# Fitting a minibinder to a DUF3850 domain

A protein surface that mixes oily and charged side chains poses a chemical problem: a partner has to cover nonpolar groups without leaving polar ones cut off from water and unpaired. The site here, on a DUF3850 domain-containing protein from Flavobacteriales, presented such a mixture across its strands and loops.

Target sequence: MRVHELKVKQPFYDDLYFQKKSFEVRLNDRNYKKGDILHLKEFPKENFEKQTGLFREVIYILEGGEYGIKKDYVVLGLKKIEIK

Starting binder, a helical design of 64 residues: GNSSDRSYMALGIELYDEYGANLPPEMRKLYREVKEFFEAGIDDEEELRKMAEAAKKIIDFLLN

The predicted pose of the binder on its target:
Amino acid sequence: MRVHELKVKQPFYDDLYFQKKSFEVRLNDRNYKKGDILHLKEFPKENFEKQTGLFREVIYILEGGEYGIKKDYVVLGLKKIEIK
Amino acid sequence: GNSSDRSYMALGIELYDEYGANLPPEMRKLYREVKEFFEAGIDDEEELRKMAEAAKKIIDFLLN
């Protein structure tokens, strides 16, 4: 399990916060795996580095090359982290 | 890296705040140390790594 810090602009940050949006589309430069955690931070934001941000678990990965999604991109399906 | 270590500390704090109420005293001690260090904003690489490893113990205990 790895934690990936990612910048998210508005309104997508708020949509993720309120769980209206449950995915991210990204260039796959991080070799994302199911079970990895995204640390999503609002950008731009005053005092960006000190914000708490959001944490979401990668529970699904759609690789690009289909549905008009560029080959080097992925769609990451996300869920709020839950304990057992 | 320092950025990754901070993300682990932030995750450990977040998970403890949400789910940590009934954890053993040892986990509560780790949480306090990680949180105090994180809020201090110290950038020492060795101390960051140490606190990130403490945070990983909290994370592993909660997520199994």

Everything said here about binding came from computed structure predictions, with neither structures nor outcomes measured. Each step was compared with the reference, the best design up to that point.

## Step 1: Serine 3 to alanine

This swap left predicted binding about the same, and it was not kept. The binder's Ser3, in a loop, had hydrogen-bonded to target Glu5, which alanine only grazed. That bond seemed dispensable.

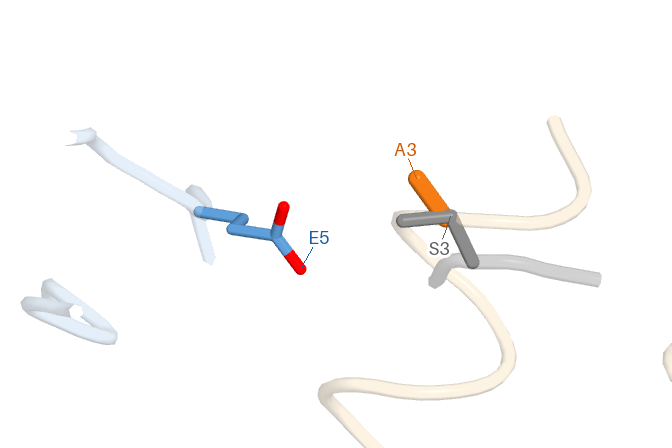
Serine 3 to alanine beside Glu5, with the old side chain gray, the new one orange and the target blue. Dashes in these pictures mark polar contacts in a single prediction; the text counts only contacts that most of the models share.

## Step 2: Serine 7 to threonine, leucine 11 to lysine

The pair was predicted to diminish binding greatly. In the binder's first helix, Ser7 had touched target Val3 and hydrogen-bonded to His39, while Leu11 lay against target Ile37 and Phe55. The variant could not be placed reliably. A charge on that oily patch was a plausible cause, although neither swap was tested alone.

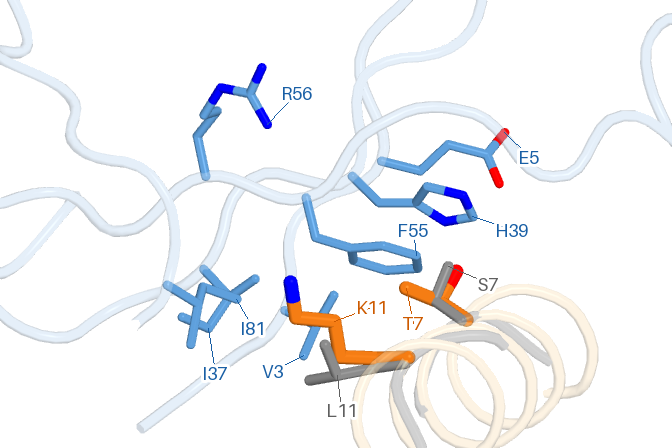
Serine 7 to threonine and leucine 11 to lysine, overlaid on the earlier pose near target Ile37, His39 and Phe55.

## Step 3: Aspartate 17 to glutamate

Predicted binding hardly changed, so the reference stood. Neither acid made lasting contact with the target from this first-helix position.

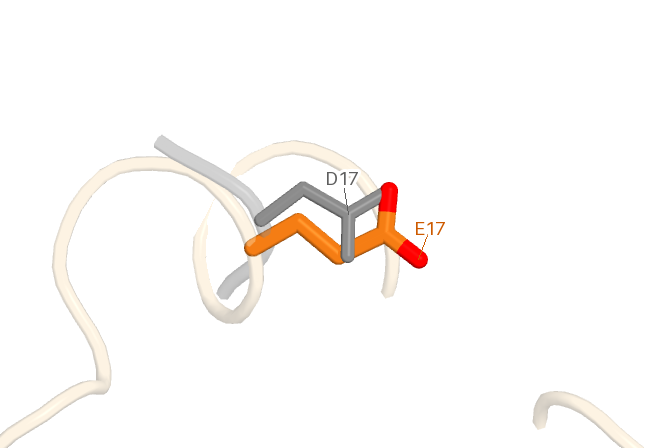
Aspartate 17 to glutamate, with no target residue near enough to draw.

## Step 4: Glutamate 14 to tyrosine, tyrosine 19 to phenylalanine

These swaps made a far better predicted binder, which became the reference. In the first helix, Tyr14 met target Phe55 as glutamate had, probably giving that ring a more compatible neighbor. Phe19 stayed against target Ile83 but lacked the hydroxyl that had bonded to the Ile81 backbone. Elsewhere, binder Phe38 reached target Lys50, and binder Ser3 lost its hydrogen bond. The credit could not be divided between the swaps.

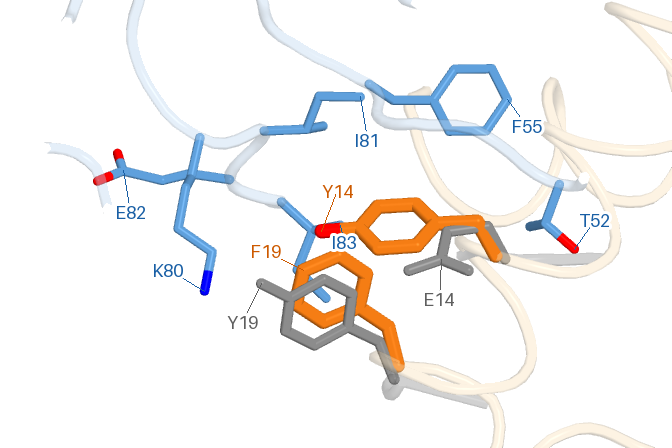
Glutamate 14 to tyrosine and tyrosine 19 to phenylalanine, near target Phe55, Ile81 and Ile83.

## Step 5: Alanine 10 to valine

Valine gave a comparable predicted binder and was not adopted. It kept this first-helix position's contact with target Phe55 and added Thr52. Binder Tyr8 gained a hydrogen bond to the target's Val3 backbone, but binder Arg6 replaced Phe38 against target Lys50, bringing like charges together. Gains and losses may have cancelled.

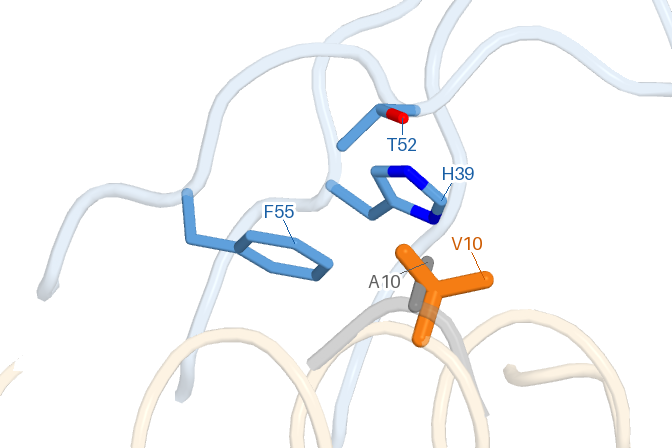
Alanine 10 to valine, near target His39, Thr52 and Phe55.

## Step 6: Tyrosine 14 to asparagine, leucine 15 to isoleucine

A much poorer predicted binder resulted. Binder Asn14 still met target Phe55, but Ile15 only brushed target Ile81, where leucine had nestled. Losing an aromatic ring and moving a side-chain branch could both have loosened the nonpolar fit.

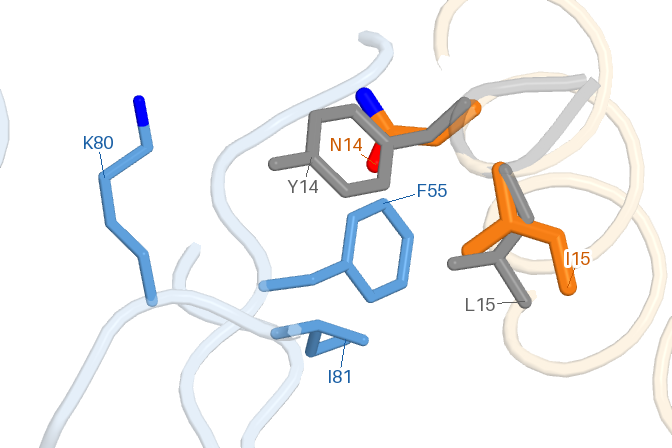
Tyrosine 14 to asparagine and leucine 15 to isoleucine, near target Phe55 and Ile81.

## Step 7: Phenylalanine 38 to tryptophan, alanine 52 to serine

Together these were predicted to boost binding, and both entered the reference. On the second helix, the larger Trp38 retained contact with target Lys50 and extended to Gln51. The binder's loop residue Asp43 also formed a salt bridge with that lysine. Position 52, on the third helix, had no lasting target contact before or after, so tryptophan was the likelier, though unproven, contributor.

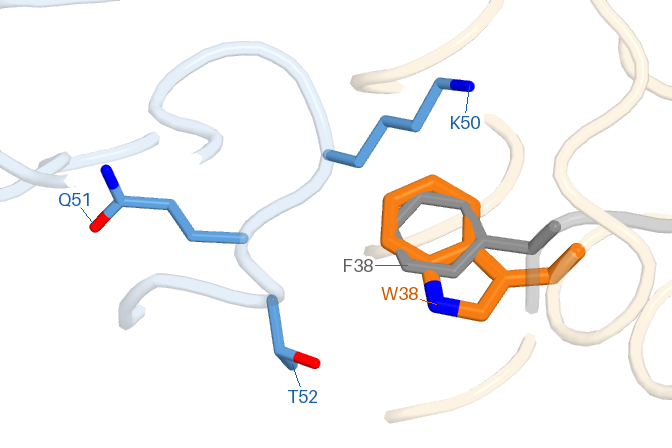
Phenylalanine 38 to tryptophan, near target Lys50, Gln51 and Thr52.

## Step 8: Arginine 6 to glutamine, leucine 62 to glutamine

The two glutamines made a poorer predicted binder. Before and after, binder position 6 merely skimmed target Glu49 and Lys50, and position 62 skimmed Ile83, so direct contacts explained little. The cost may have been indirect: although the binder's tail gained a hydrogen bond, its Ser3, Trp38 and Gly41 lost their links to target Glu5, Gln51 and Lys50, respectively.

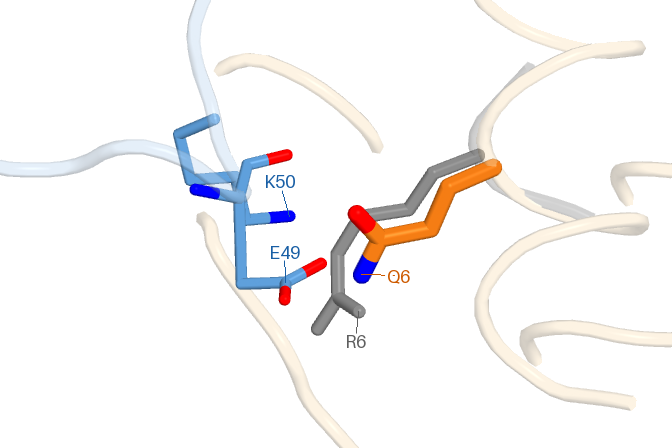
Arginine 6 to glutamine, near target Glu49 and Lys50.

## Step 9: Tyrosine 14 to proline

Proline was predicted to diminish binding sharply. The binder shifted, its positions 10 and 14 left target Phe55, and its Leu15 moved from target Ile81 to Ile83. Proline lacks both an aromatic ring and a backbone amide hydrogen, so it probably distorted the helix as well as removing a contact.

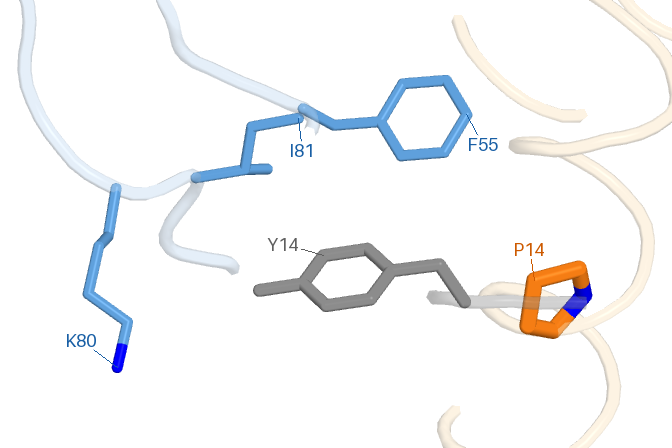
Tyrosine 14 to proline, near target Phe55, Lys80 and Ile81.

## Step 10: Glycine 41 to methionine, leucine 63 to alanine

This variant was a far poorer predicted binder, with no trustworthy placement on the target. Binder Gly41 had hydrogen-bonded through its backbone to target Lys50, while Leu63 lightly touched target Met1 and Ile81 through Ile83. The loop may have needed glycine's flexibility, though trimming the third helix's leucine could also have mattered.

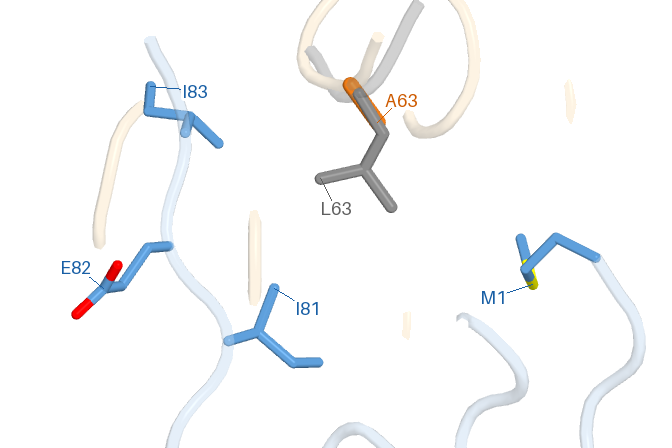
Leucine 63 to alanine, overlaid on the earlier pose near target Met1, Ile81 and Ile83.

## Step 11: Serine 7 to leucine, tyrosine 8 to histidine

Binding was predicted to diminish. Binder Leu7 lay against target Val3 and Phe55, giving up serine's hydrogen bond to His39, and His8 lost tyrosine's contact with target Val3. The binder shifted and found new contacts, which apparently did not repay those lost.

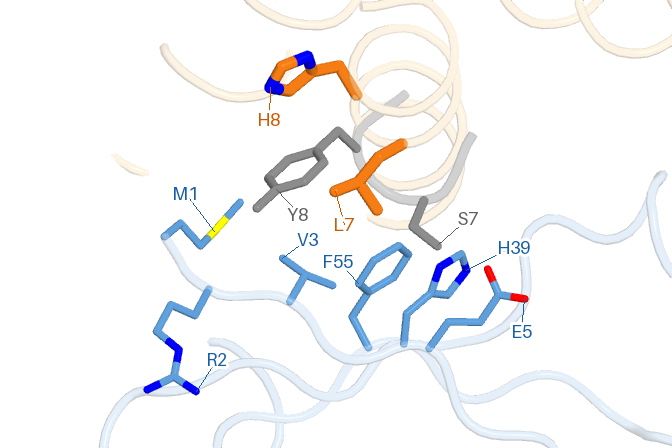
Serine 7 to leucine and tyrosine 8 to histidine, near target Val3, His39 and Phe55.

## Step 12: Serine 7 to asparagine, leucine 11 to glutamine

The outcome was a much poorer predicted binder. No dependable arrangement replaced the old contacts with target His39, Ile37 and Phe55. Glutamine is uncharged, so polarity alone may have been unwelcome at binder position 11, although position 7 had again changed too.

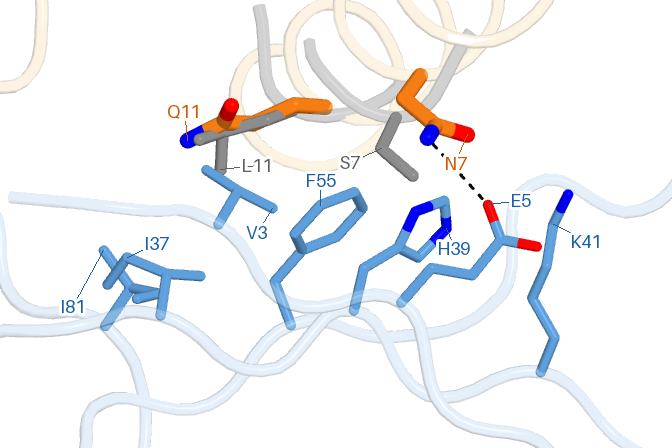
Serine 7 to asparagine and leucine 11 to glutamine, near target Ile37, His39 and Phe55.

## Step 13: Serine 7 to asparagine

On its own, this swap was predicted to diminish binding. Binder Asn7 hydrogen-bonded to target Glu5 as well as His39, but Ser3 lost its bond and Trp38 left target Gln51. The smaller serine probably fitted better. The drop was milder than in step 12, implicating glutamine 11 in the additional damage there.

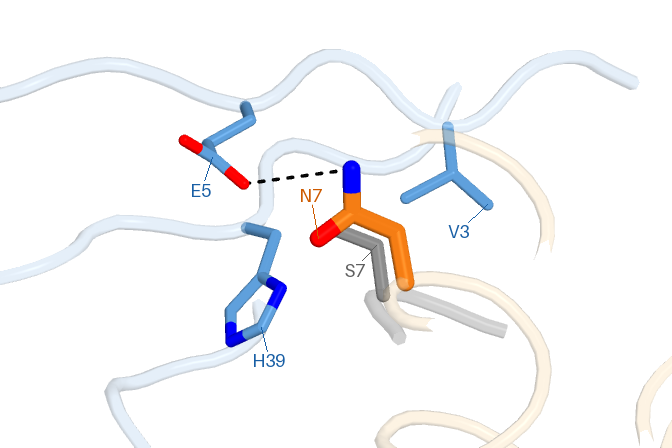
Serine 7 to asparagine, near target Val3, Glu5 and His39.

## Step 14: Serine 3 to asparagine, aspartate 43 to asparagine

These swaps produced a poorer predicted binder. Binder Asn3 only grazed target Glu5 and Glu49, without serine's hydrogen bond. Neutral Asn43 lost the salt bridge to target Lys50, and binder Gly41 also let go of that lysine. The negative charge may have helped anchor this loop.

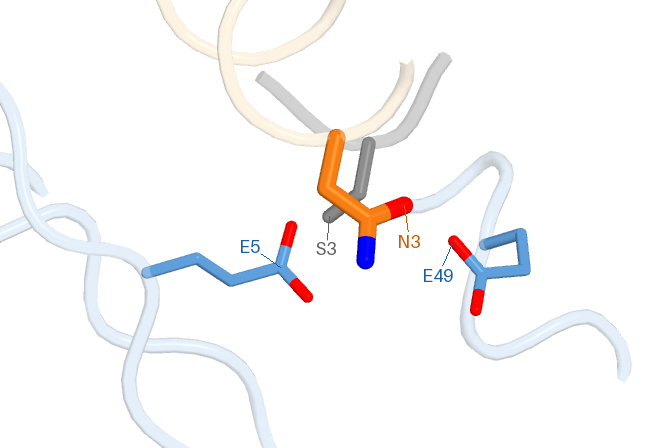
Serine 3 to asparagine, near target Glu5 and Glu49.

## Step 15: Arginine 6 to tryptophan, aspartate 43 to glycine

The combination was predicted to diminish binding. Neither new residue stayed in touch with the target, so arginine's glancing contacts and the salt bridge to target Lys50 disappeared. This again suggested a role for binder Asp43, without isolating it.

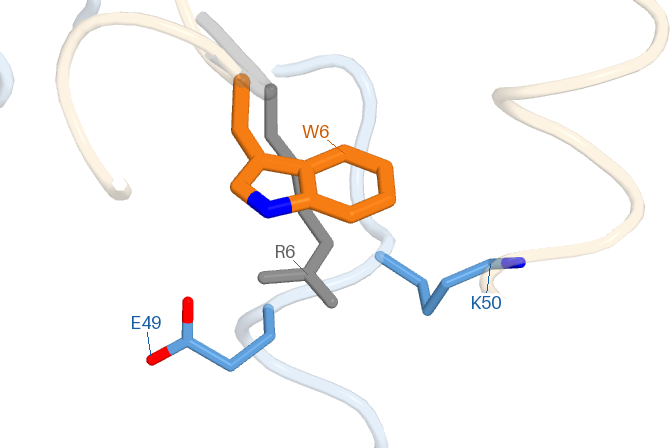
Arginine 6 to tryptophan, near target Glu49 and Lys50.

## Step 16: Leucine 15 to alanine

Alanine made a far poorer predicted binder. It no longer reached target Ile81, and although binder Phe19 and Leu63 took up contact there, the salt bridge to target Lys50 was lost. Leucine's reach appeared important for seating the first helix.

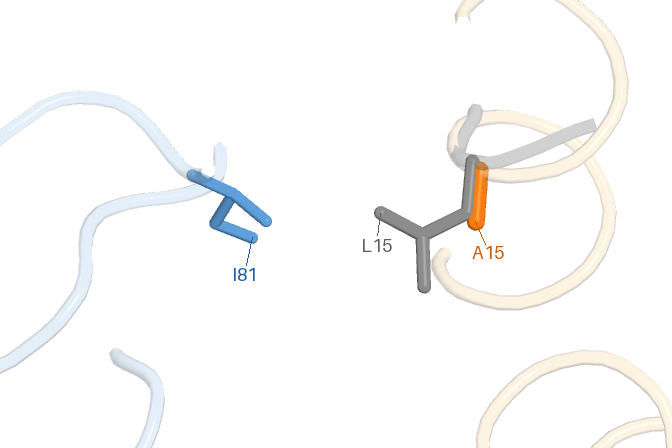
Leucine 15 to alanine, beside target Ile81.

## Step 17: Leucine 11 to methionine, leucine 63 to phenylalanine

This pair yielded a poorer predicted binder. Binder Met11 kept leucine's contacts with target Ile37 and Phe55 and added Met1. Binder Phe63 pressed against target Met1, Ile81 and Ile83, which leucine had only brushed. The fuller contacts offered no clear explanation for the decline.

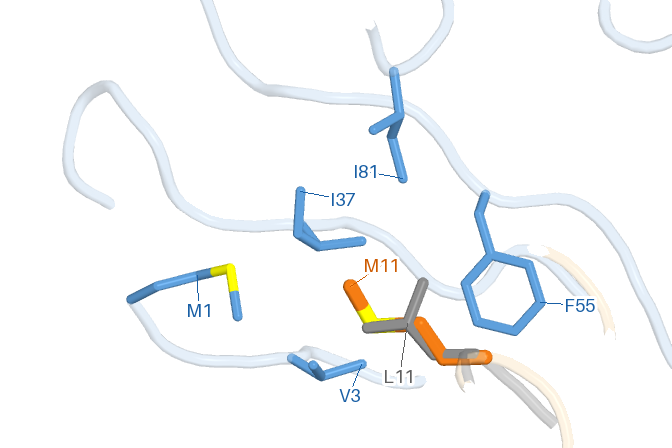
Leucine 11 to methionine, near target Met1, Ile37 and Phe55.

## Step 18: Serine 3 to alanine

This time alanine was predicted to boost binding, and it joined the reference. Binder Ala3 gave up the bond to target Glu5 but settled against Val3, with a hydrogen bond between their backbones. Binder Asn2 gained bonds to target Arg30 and the Glu5 backbone. Removing the hydroxyl may have freed this end of the chain to rearrange. The same swap had been neutral in step 1, so its value evidently depended on the intervening changes.

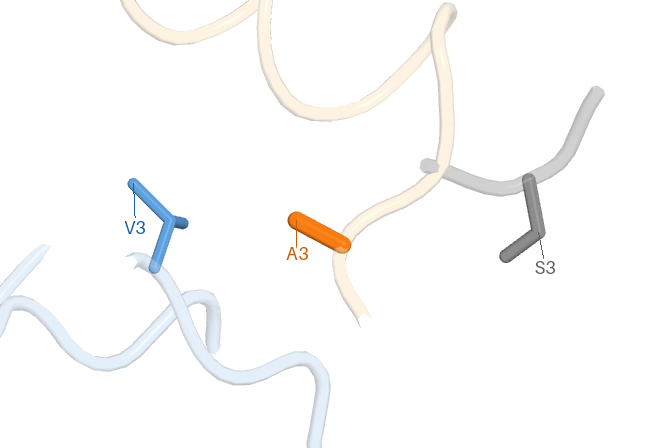
Serine 3 to alanine beside target Val3, with the old binder overlaid on the new pose.

## Step 19: Leucine 11 to isoleucine

The isomer was a poorer predicted binder. Binder Ile11 kept contact with target Phe55 and added Val3, but binder Asn2 and Ala3 lost their new hydrogen bonds. Branching nearer the backbone may have nudged that segment out of place.

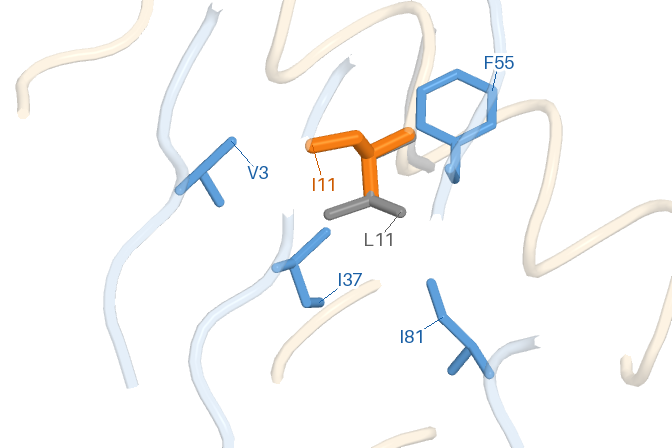
Leucine 11 to isoleucine, near target Val3, Ile37 and Phe55.

## What this target wanted from a binder

The best design came from step 18 and was a far better predicted binder than the start. It carried serine 3 to alanine, glutamate 14 to tyrosine, tyrosine 19 to phenylalanine, phenylalanine 38 to tryptophan and alanine 52 to serine.

Final sequence: GNASDRSYMALGIYLYDEFGANLPPEMRKLYREVKEFWEAGIDDEEELRKMSEAAKKIIDFLLN

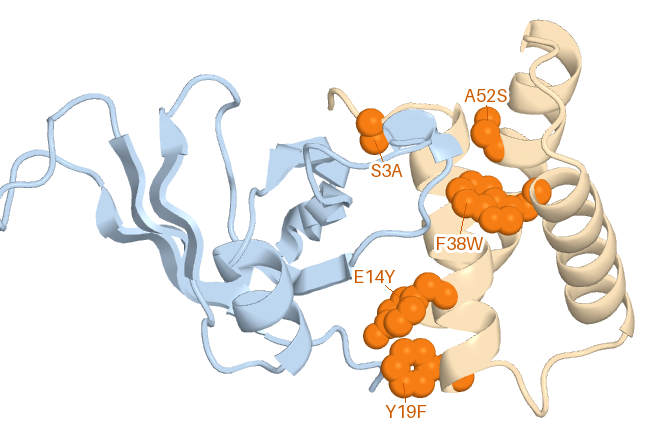
The final complex, with the target pale blue, the binder pale orange and side chains that differ from the start as orange spheres.

The predictions favored a nonpolar face on the binder's first helix: Ala10, Leu11 and aromatic Tyr14 around target Phe55, with Tyr8, Leu15 and Phe19 against target Val3, Ile81 and Ile83, respectively. Beside that face, they favored a small hydrogen-bonding serine at position 7, opposite target His39.

At the edges, the favored binder laid Asn2 and Ala3 along the target's first strand and met target Lys50 with a broad ring at 38, glycine's backbone at 41 and a negative charge at 43. The predictions disfavored proline at 14, a short side chain at 15, larger residues at 7 and variants lacking the acid at 43. They also went against every variant that replaced Leu11, most strongly those with a polar or charged residue there.